The target was the CdiI immunity protein domain-containing protein from Methylocaldum.

Target sequence: MMSSFPHLDSFIHIYFGQDFDLIADNMEDLVADFARSSSPDDIRALRADIARFFQQADVESAFKQVYENDIDPHAWHHTADSFLRRVDFLLSNNNP

Starting nanobody, numbered sequentially like the target: QVQLVESGGGLVQAGGSLRLSCAASGYTDSIFVTGWYRQAPGKERELVAGITLALNLKYYADSVKGRFTISRDNAKNTVYLQMNSLKPEDTAVYYCAARVAGYGGSSYWGQGTQVTVSS

The two are predicted to dock like this:
């Protein structure tokens, strides 16, 4: 069965899988790197996945359940909510 | 499909240097991140260094900072790991891995190259 959030899954897998502490402290650069290699349609799809993710009743629990083996947003001084909002904001600035 | 082939491993004295190569072929435009991992006998595989394709953002494990340098040659679809000031604890099989875009994401791995550092 396909993932409910395939574009968000891919983004997190690419940049945060396995060794989270090795990803730079500069989320702006990570999103810019993704956007540079992605089509506008792929960026819109990622943003749509983020928007659908926020439709869940408990975003924090849902994020932990799906991504706990890839990323702990607390290590970046974020909640899941603020992490996803930050990524979405940066995507809007890289593909307006 | 992406295929990765490592080369450049071998036996070297402590304090010496080696350069590993990871040559990519196939659908290489789908690669977003390439990383070098290592696994010593009886230990878990660990990320050593990584590089992103578009902006060349680089990552290093604390144990190798200042000694190892990751780089890439885009024209050859090849990522390099320059390993200087080698120590016996760097002895391991070194693997390159590529993280590719797609539904859910995918990783592709090379077969590994042995690095042995003798004291």

Every structure and binding effect described here was a computational prediction, not a measurement.

## Candidate 1

The binder's swaps were V to T at position 33 (CDR1) and L to K at position 57 (CDR2). V33 had packed against target I14 and Y15, and L57 against target D29 and L30. For this variant, predicted binding was far worse. No reliable pose emerged, perhaps because both sites lost hydrophobic character, and the starting nanobody remained the working design.

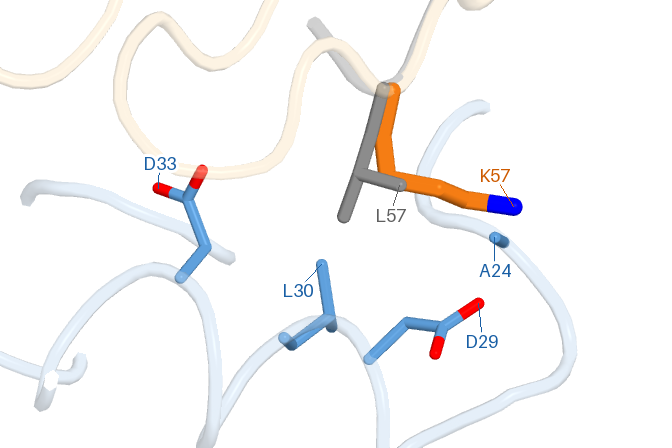
L to K at position 57, overlaid on the earlier pose near target D29 and L30, with the old side chain gray, the new one orange and target residues blue. In every panel, a dashed line is a polar contact in that particular model; the text counts only contacts that most of the models share.

## Candidate 2

The swaps were F to W at position 32 and G to H at position 102 (CDR3). F32 had rested on target I14, F34 and S37, while G102 made a backbone hydrogen bond to target S10. This form was predicted to grip far less tightly. Its placement was uncertain, and either larger residue may have crowded the interface.

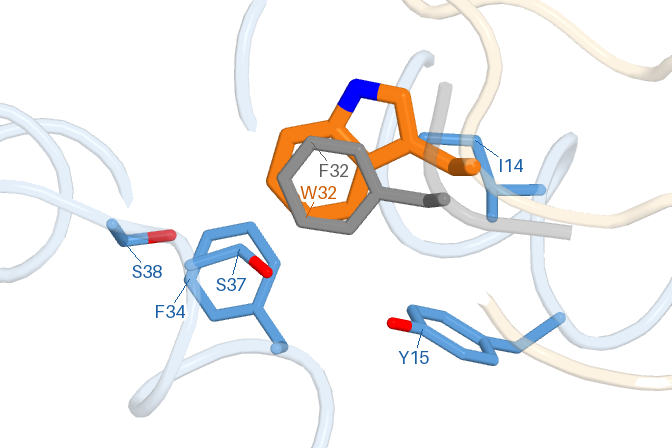
F to W at position 32, beside target I14, F34 and S37.

## Candidate 3

Here F to M at position 32 accompanied R to H at position 99 (CDR3). F32 had touched target I14, F34 and S37, and R99 target I14 and G17. The result was a large predicted regression from the working design. With no dependable pose, the cause remained open, though histidine lacks arginine's reach and steady charge.

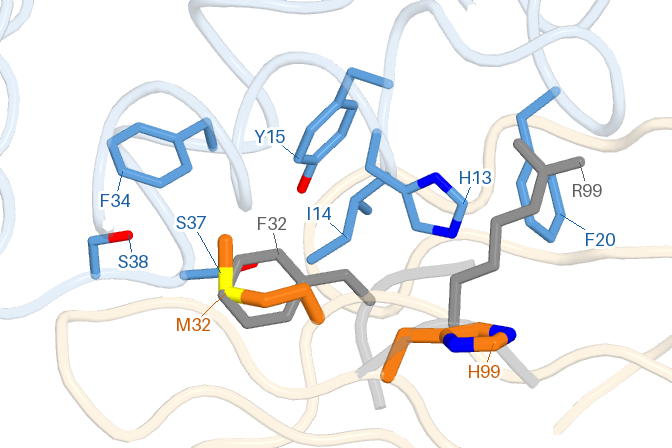
F to M at position 32 and R to H at position 99, near target I14, F20 and F34.

## Candidate 4

The swaps were F to K at position 32, which lay against target I14, F34 and S37, and A to F at position 101 (CDR3), which only grazed target S10 and I14. The binder was predicted to bind more tightly, and this became the working design.

K32 packed against target I14, Y15 and F34 and hydrogen-bonded to S38 and the S37 backbone. F101 nestled among target H7, S10, F11, I14, F34 and D42, and binder R99 gained a salt bridge to target D19. The ring probably filled an empty hollow, while lysine suited a site both greasy and polar, but their contributions could not be separated.

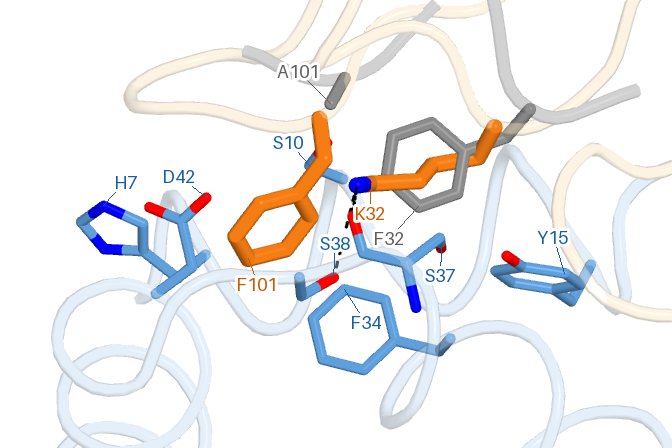
F to K at position 32 and A to F at position 101, among target H7, S10, Y15, F34, S37 and S38.

## Candidate 5

This candidate paired G to A at position 50 (CDR2) with F to L at position 101. G50 had skimmed target F20 and I23, and F101 had occupied the hollow around target F11. The variant probably bound less strongly, by prediction. A50 reached target F20, but L101 kept only target I14, suggesting that leucine could not cover the ring's surface.

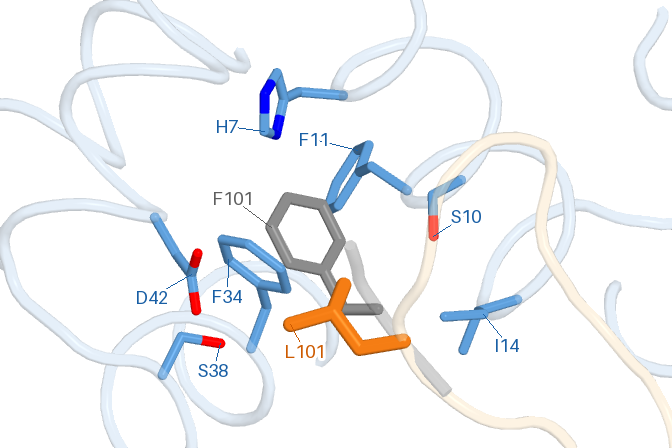
F to L at position 101, near target F11, I14 and F34.

## Candidate 6

The swaps were A to L at position 54 (CDR2) and L to Y at position 57. A54 had touched target D33, R36 and S37, with a backbone hydrogen bond to D33, and L57 had met target D29 and L30. The modelled interface bound worse. L54 kept the bond and Y57 made one to target D29, but packing on target D33 and L30 slipped and binder R99 lost its salt bridge. The extra bulk may have shifted the binder.

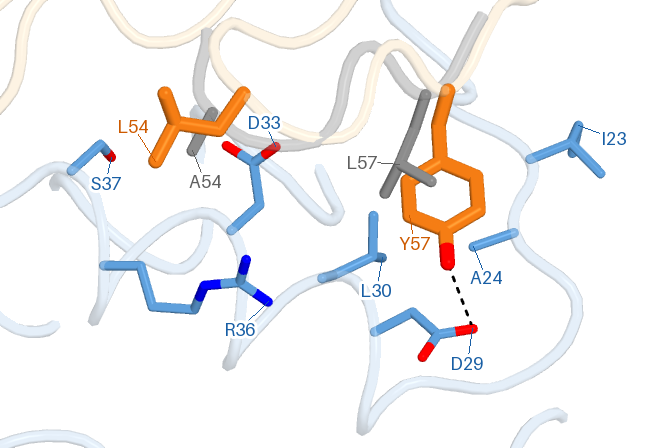
A to L at position 54 and L to Y at position 57, along target D29, D33 and R36.

## Candidate 7

L to E at position 57 came with G to N at position 102. L57 had leaned on target D29 and L30, and G102 had bonded to target S10. This form was expected to grip less tightly. E57 brought a negative charge close to target D29, a likely repulsion, and N102 lost the backbone hydrogen bond. The binder's R99 salt bridge also disappeared.

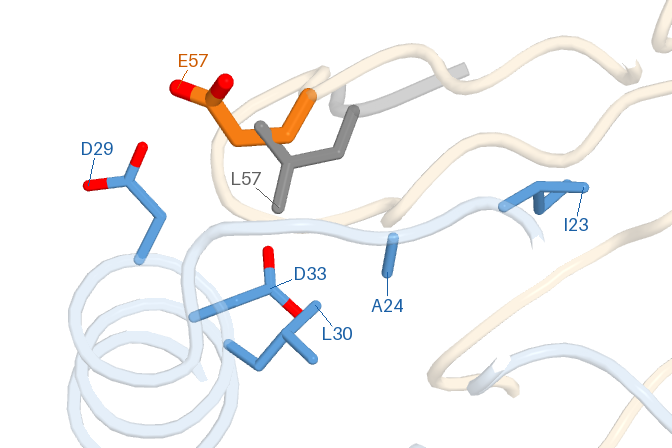
L to E at position 57, next to target D29 and L30.

## Candidate 8

The swaps were L to P at position 57, beside target D29 and L30, and F to I at position 101, in the target's F11 hollow. Predicted binding fell far below that of the working design. No trustworthy pose was found, so proline distorting CDR2 and isoleucine underfilling the hollow were only possible explanations.

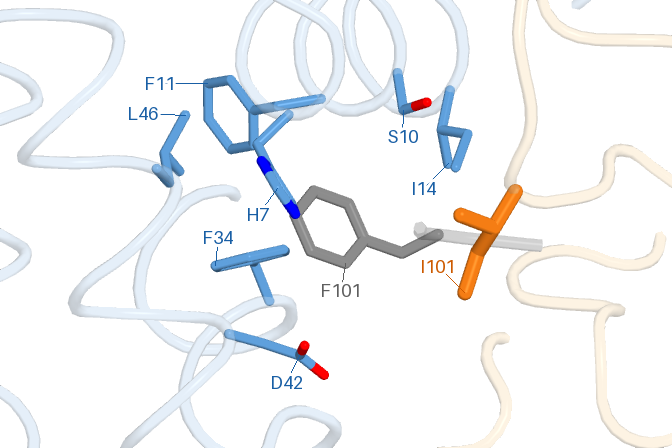
F to I at position 101, with target F11, I14 and F34.

## Candidate 9

L to V at position 57 was combined with F to L at position 101, again changing the residues on target D29 and L30 and in the hollow. The binder was predicted to hold the target more loosely. V57 touched target A24 and D29, while L101 reached only target I14 and D42. As in candidate 5, binder K32 lost target F34, hinting that the ring also supported its neighbor.

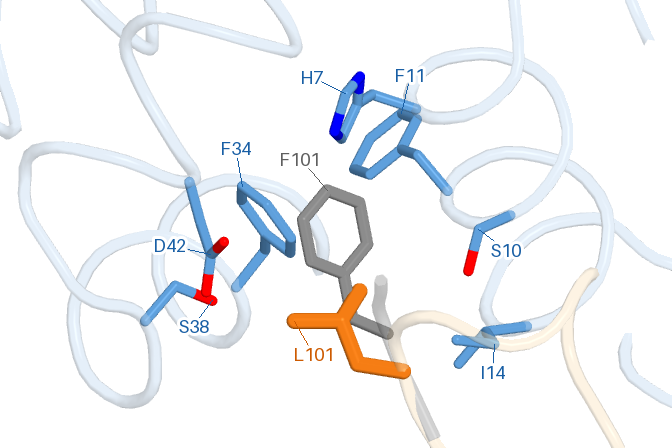
F to L at position 101, near target I14, F34 and D42.

## Candidate 10

The CDR3 swaps were V to E at position 100 and Y to D at position 103. V100 had scarcely met target S10 and I14, while Y103 lay on target M2, P6 and H7. The variant was predicted to bind about as strongly and was not kept. E100 stayed marginal and D103 retained only target P6, so the tyrosine's wider contacts seemed dispensable.

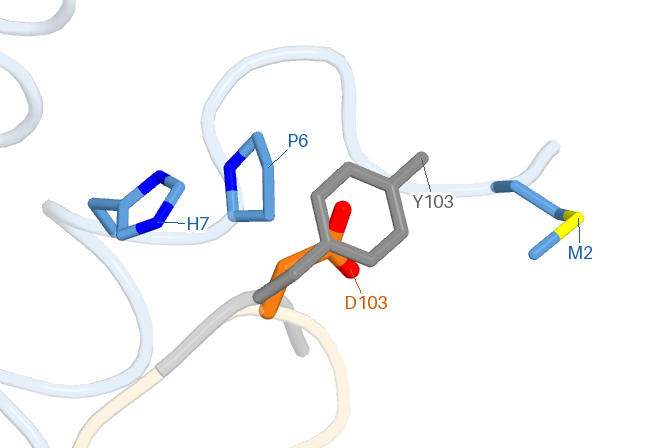
Y to D at position 103, by target M2, P6 and H7.

## Candidate 11

The swaps were V to I at position 33, which packed against target I14 and F20, and G to P at position 105 (CDR3), which brushed target S10. For this variant, the computed interface bound better, and it became the working design. I33 added target Y15, while P105 made no lasting contact. The longer side chain may have filled the hydrophobic patch, or proline may have stiffened the loop.

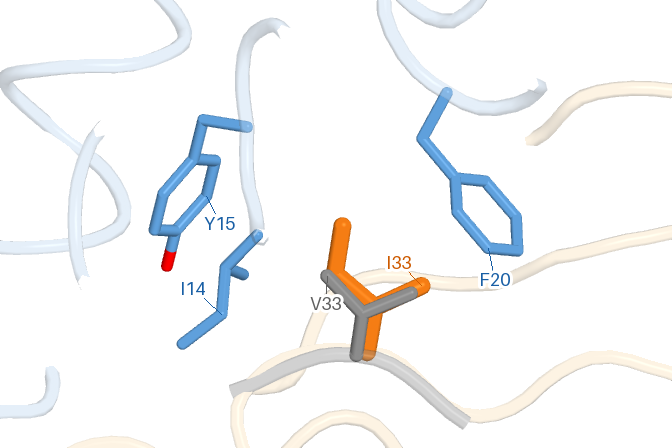
V to I at position 33, against target I14, Y15 and F20.

## Candidate 12

L to V at position 55 (CDR2) accompanied F to P at position 101. L55 had covered target A32, D33 and R36, with a backbone hydrogen bond to D33, and F101 had filled the hollow. This form had a far weaker predicted grip. V55 kept its bond but touched only target D33, and P101 only target I14. Both sites lost packing, which probably explained the drop.

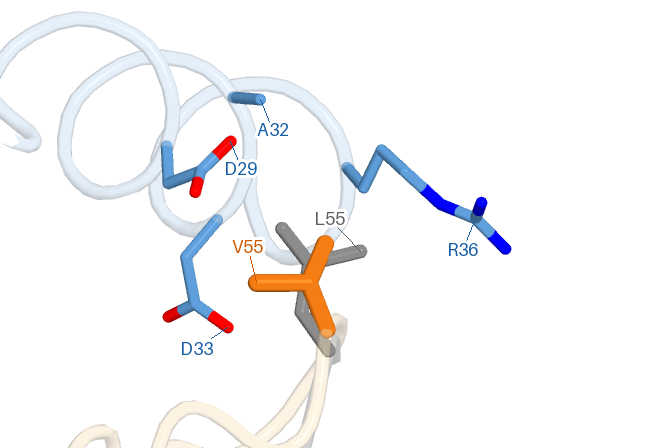
L to V at position 55, near target A32, D33 and R36.

## Candidate 13

The CDR2 swaps were L to P at position 57 and K to V at position 58. L57 now rested on target I23 and D29, and K58 hardly reached I23. The prediction was a steep regression from the working design. Neither new residue made much contact, and binder K32 lost a hydrogen bond to target S37. Proline at 57 had now featured in two large setbacks, suggesting that it disturbed the backbone.

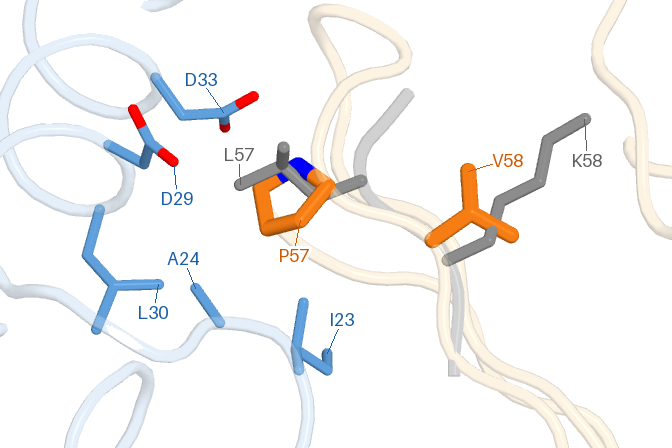
L to P at position 57 and K to V at position 58, near target I23 and D29.

## Candidate 14

The swaps were T to Q at position 52 (CDR2) and R to N at position 99. T52 had hydrogen-bonded to target D33. R99 had bonded to the backbone of target H13, I14 and Q18, packed against I14 and F20, and paired with D19. The binder was predicted to bind far more loosely. It had no credible pose, possibly because short, neutral asparagine could not sustain that network, or because glutamine was too long at 52.

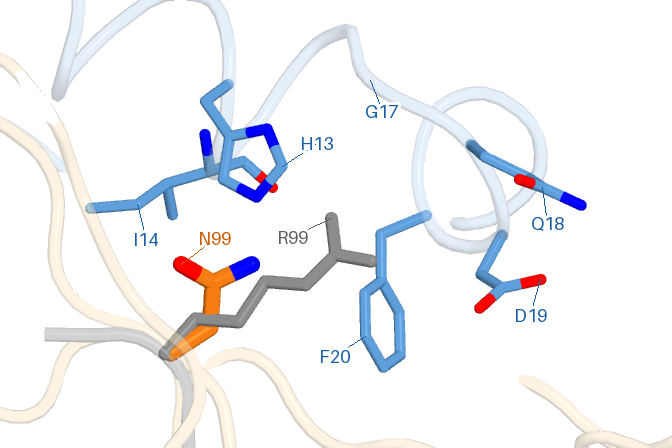
R to N at position 99, overlaid on the earlier pose near target H13, I14, Q18 and D19.

## Candidate 15

A to G at position 54 came with Y to D at position 103. A54 had touched target D33, R36 and S37, and Y103 target M2, P6 and H7. The variant was expected to bind more strongly and became the working design.

G54 kept just the backbone hydrogen bond to target D33, and D103 just target P6. Binder G104 gained a backbone bond to target P6, and binder P105 settled on target D9 and H13. Smaller residues may have let the loops seat better. The aspartate's neutral showing in candidate 10 hinted at glycine as the cause, without isolating it.

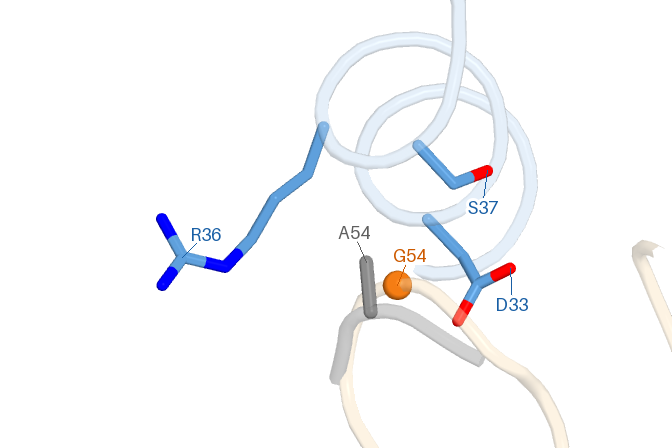
A to G at position 54, beside target D33, R36 and S37.

## Candidate 16

The swaps were G to P at position 54, whose backbone bonded to target D33, and S to A at position 107 (CDR3), which grazed target H13. Modelled binding at the interface was far worse. P54 packed against target D33, R36 and S37 but lost the hydrogen bond, and A107 made no stable contact. Proline has no backbone NH to donate, a likely reason for the decline.

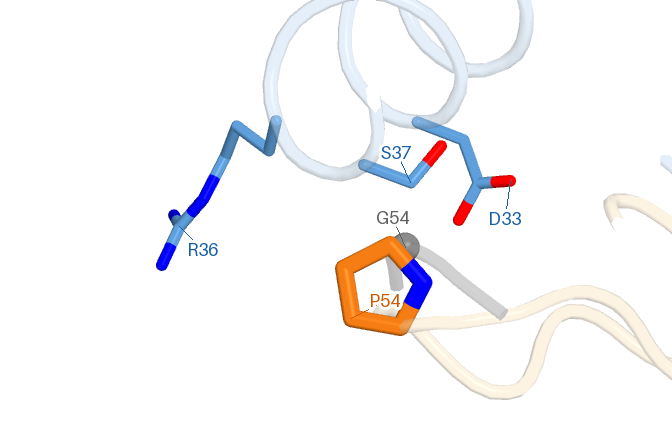
G to P at position 54, facing target D33, R36 and S37.

## Candidate 17

L to Y at position 55 was paired with S to D at position 107. L55 had lain on target A32 and D33, and S107 had skimmed target H13. This form was predicted to grip about as tightly and was set aside. Y55 added target R36 and D107 hydrogen-bonded to target H13, but binder K32 and G104 each lost a hydrogen bond, perhaps cancelling the gains.

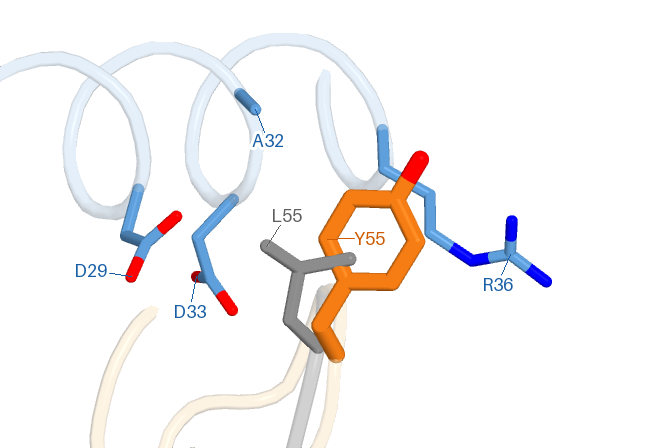
L to Y at position 55, along target A32, D33 and R36.

## Candidate 18

The swaps were L to M at position 53 (CDR2), which packed against target S37, and G to I at position 104, whose backbone bonded to target P6. Predicted binding was essentially unchanged, and the working design stayed. M53 made only glancing contact and I104 nothing steady, suggesting that neither original contact was essential.

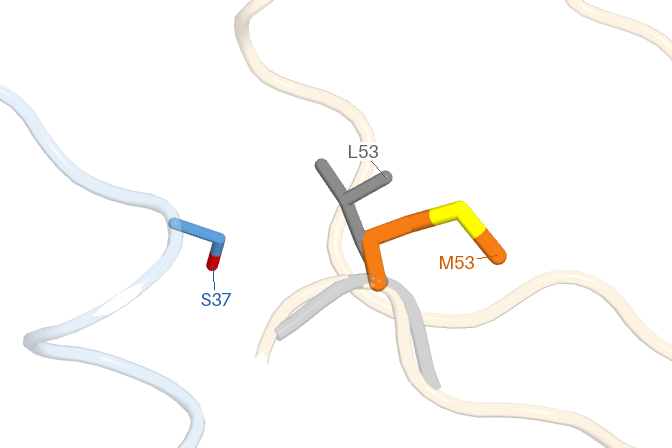
L to M at position 53, beside target S37.

## The resulting design

Candidate 15 was best overall, with a confidently modelled interface and far better predicted binding than the start. It carried the swaps from candidates 4, 11 and 15: K32, I33, G54, F101, D103 and P105.

Final sequence: QVQLVESGGGLVQAGGSLRLSCAASGYTDSIKITGWYRQAPGKERELVAGITLGLNLKYYADSVKGRFTISRDNAKNTVYLQMNSLKPEDTAVYYCAARVFGDGPSSYWGQGTQVTVSS

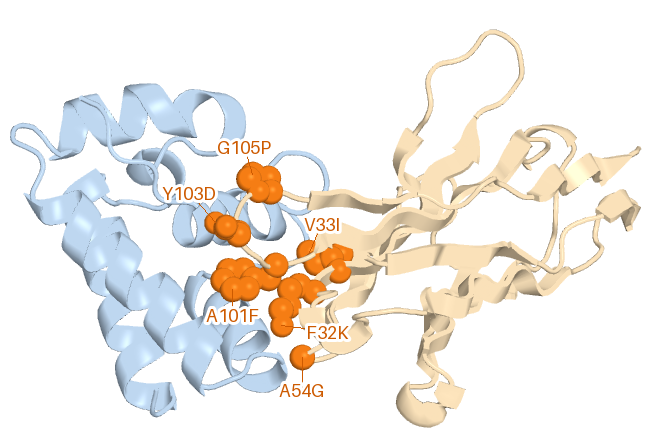
The whole final complex, with the target pale blue, the binder pale orange and side chains that differ from the start as orange spheres.

## What the predictions favored

Because swaps came in pairs, each preference was an inference. The predictions favored a binder built around target I14: an aromatic ring at 101 for the F11 hollow, a hydrophobic isoleucine at 33 against Y15 and F20, and lysine at 32 reaching S37 and S38. Arginine at 99 supplied length and positive charge for the target's backbone and D19.

Along the target's D29 to S37 helix, they favored threonine at 52, glycine at 54 and a sizable side chain at 55, with all three residues hydrogen-bonding to D33, plus leucine at 57. Glycine at 102 suited target S10, while binder positions 53, 100, 103, 104 and 107 appeared tolerant. They disfavored smaller, nonaromatic residues at 101, shorter ones at 99, bulk at 54 or 102, negative charge beside target D29, and proline at 54, 57 or 101.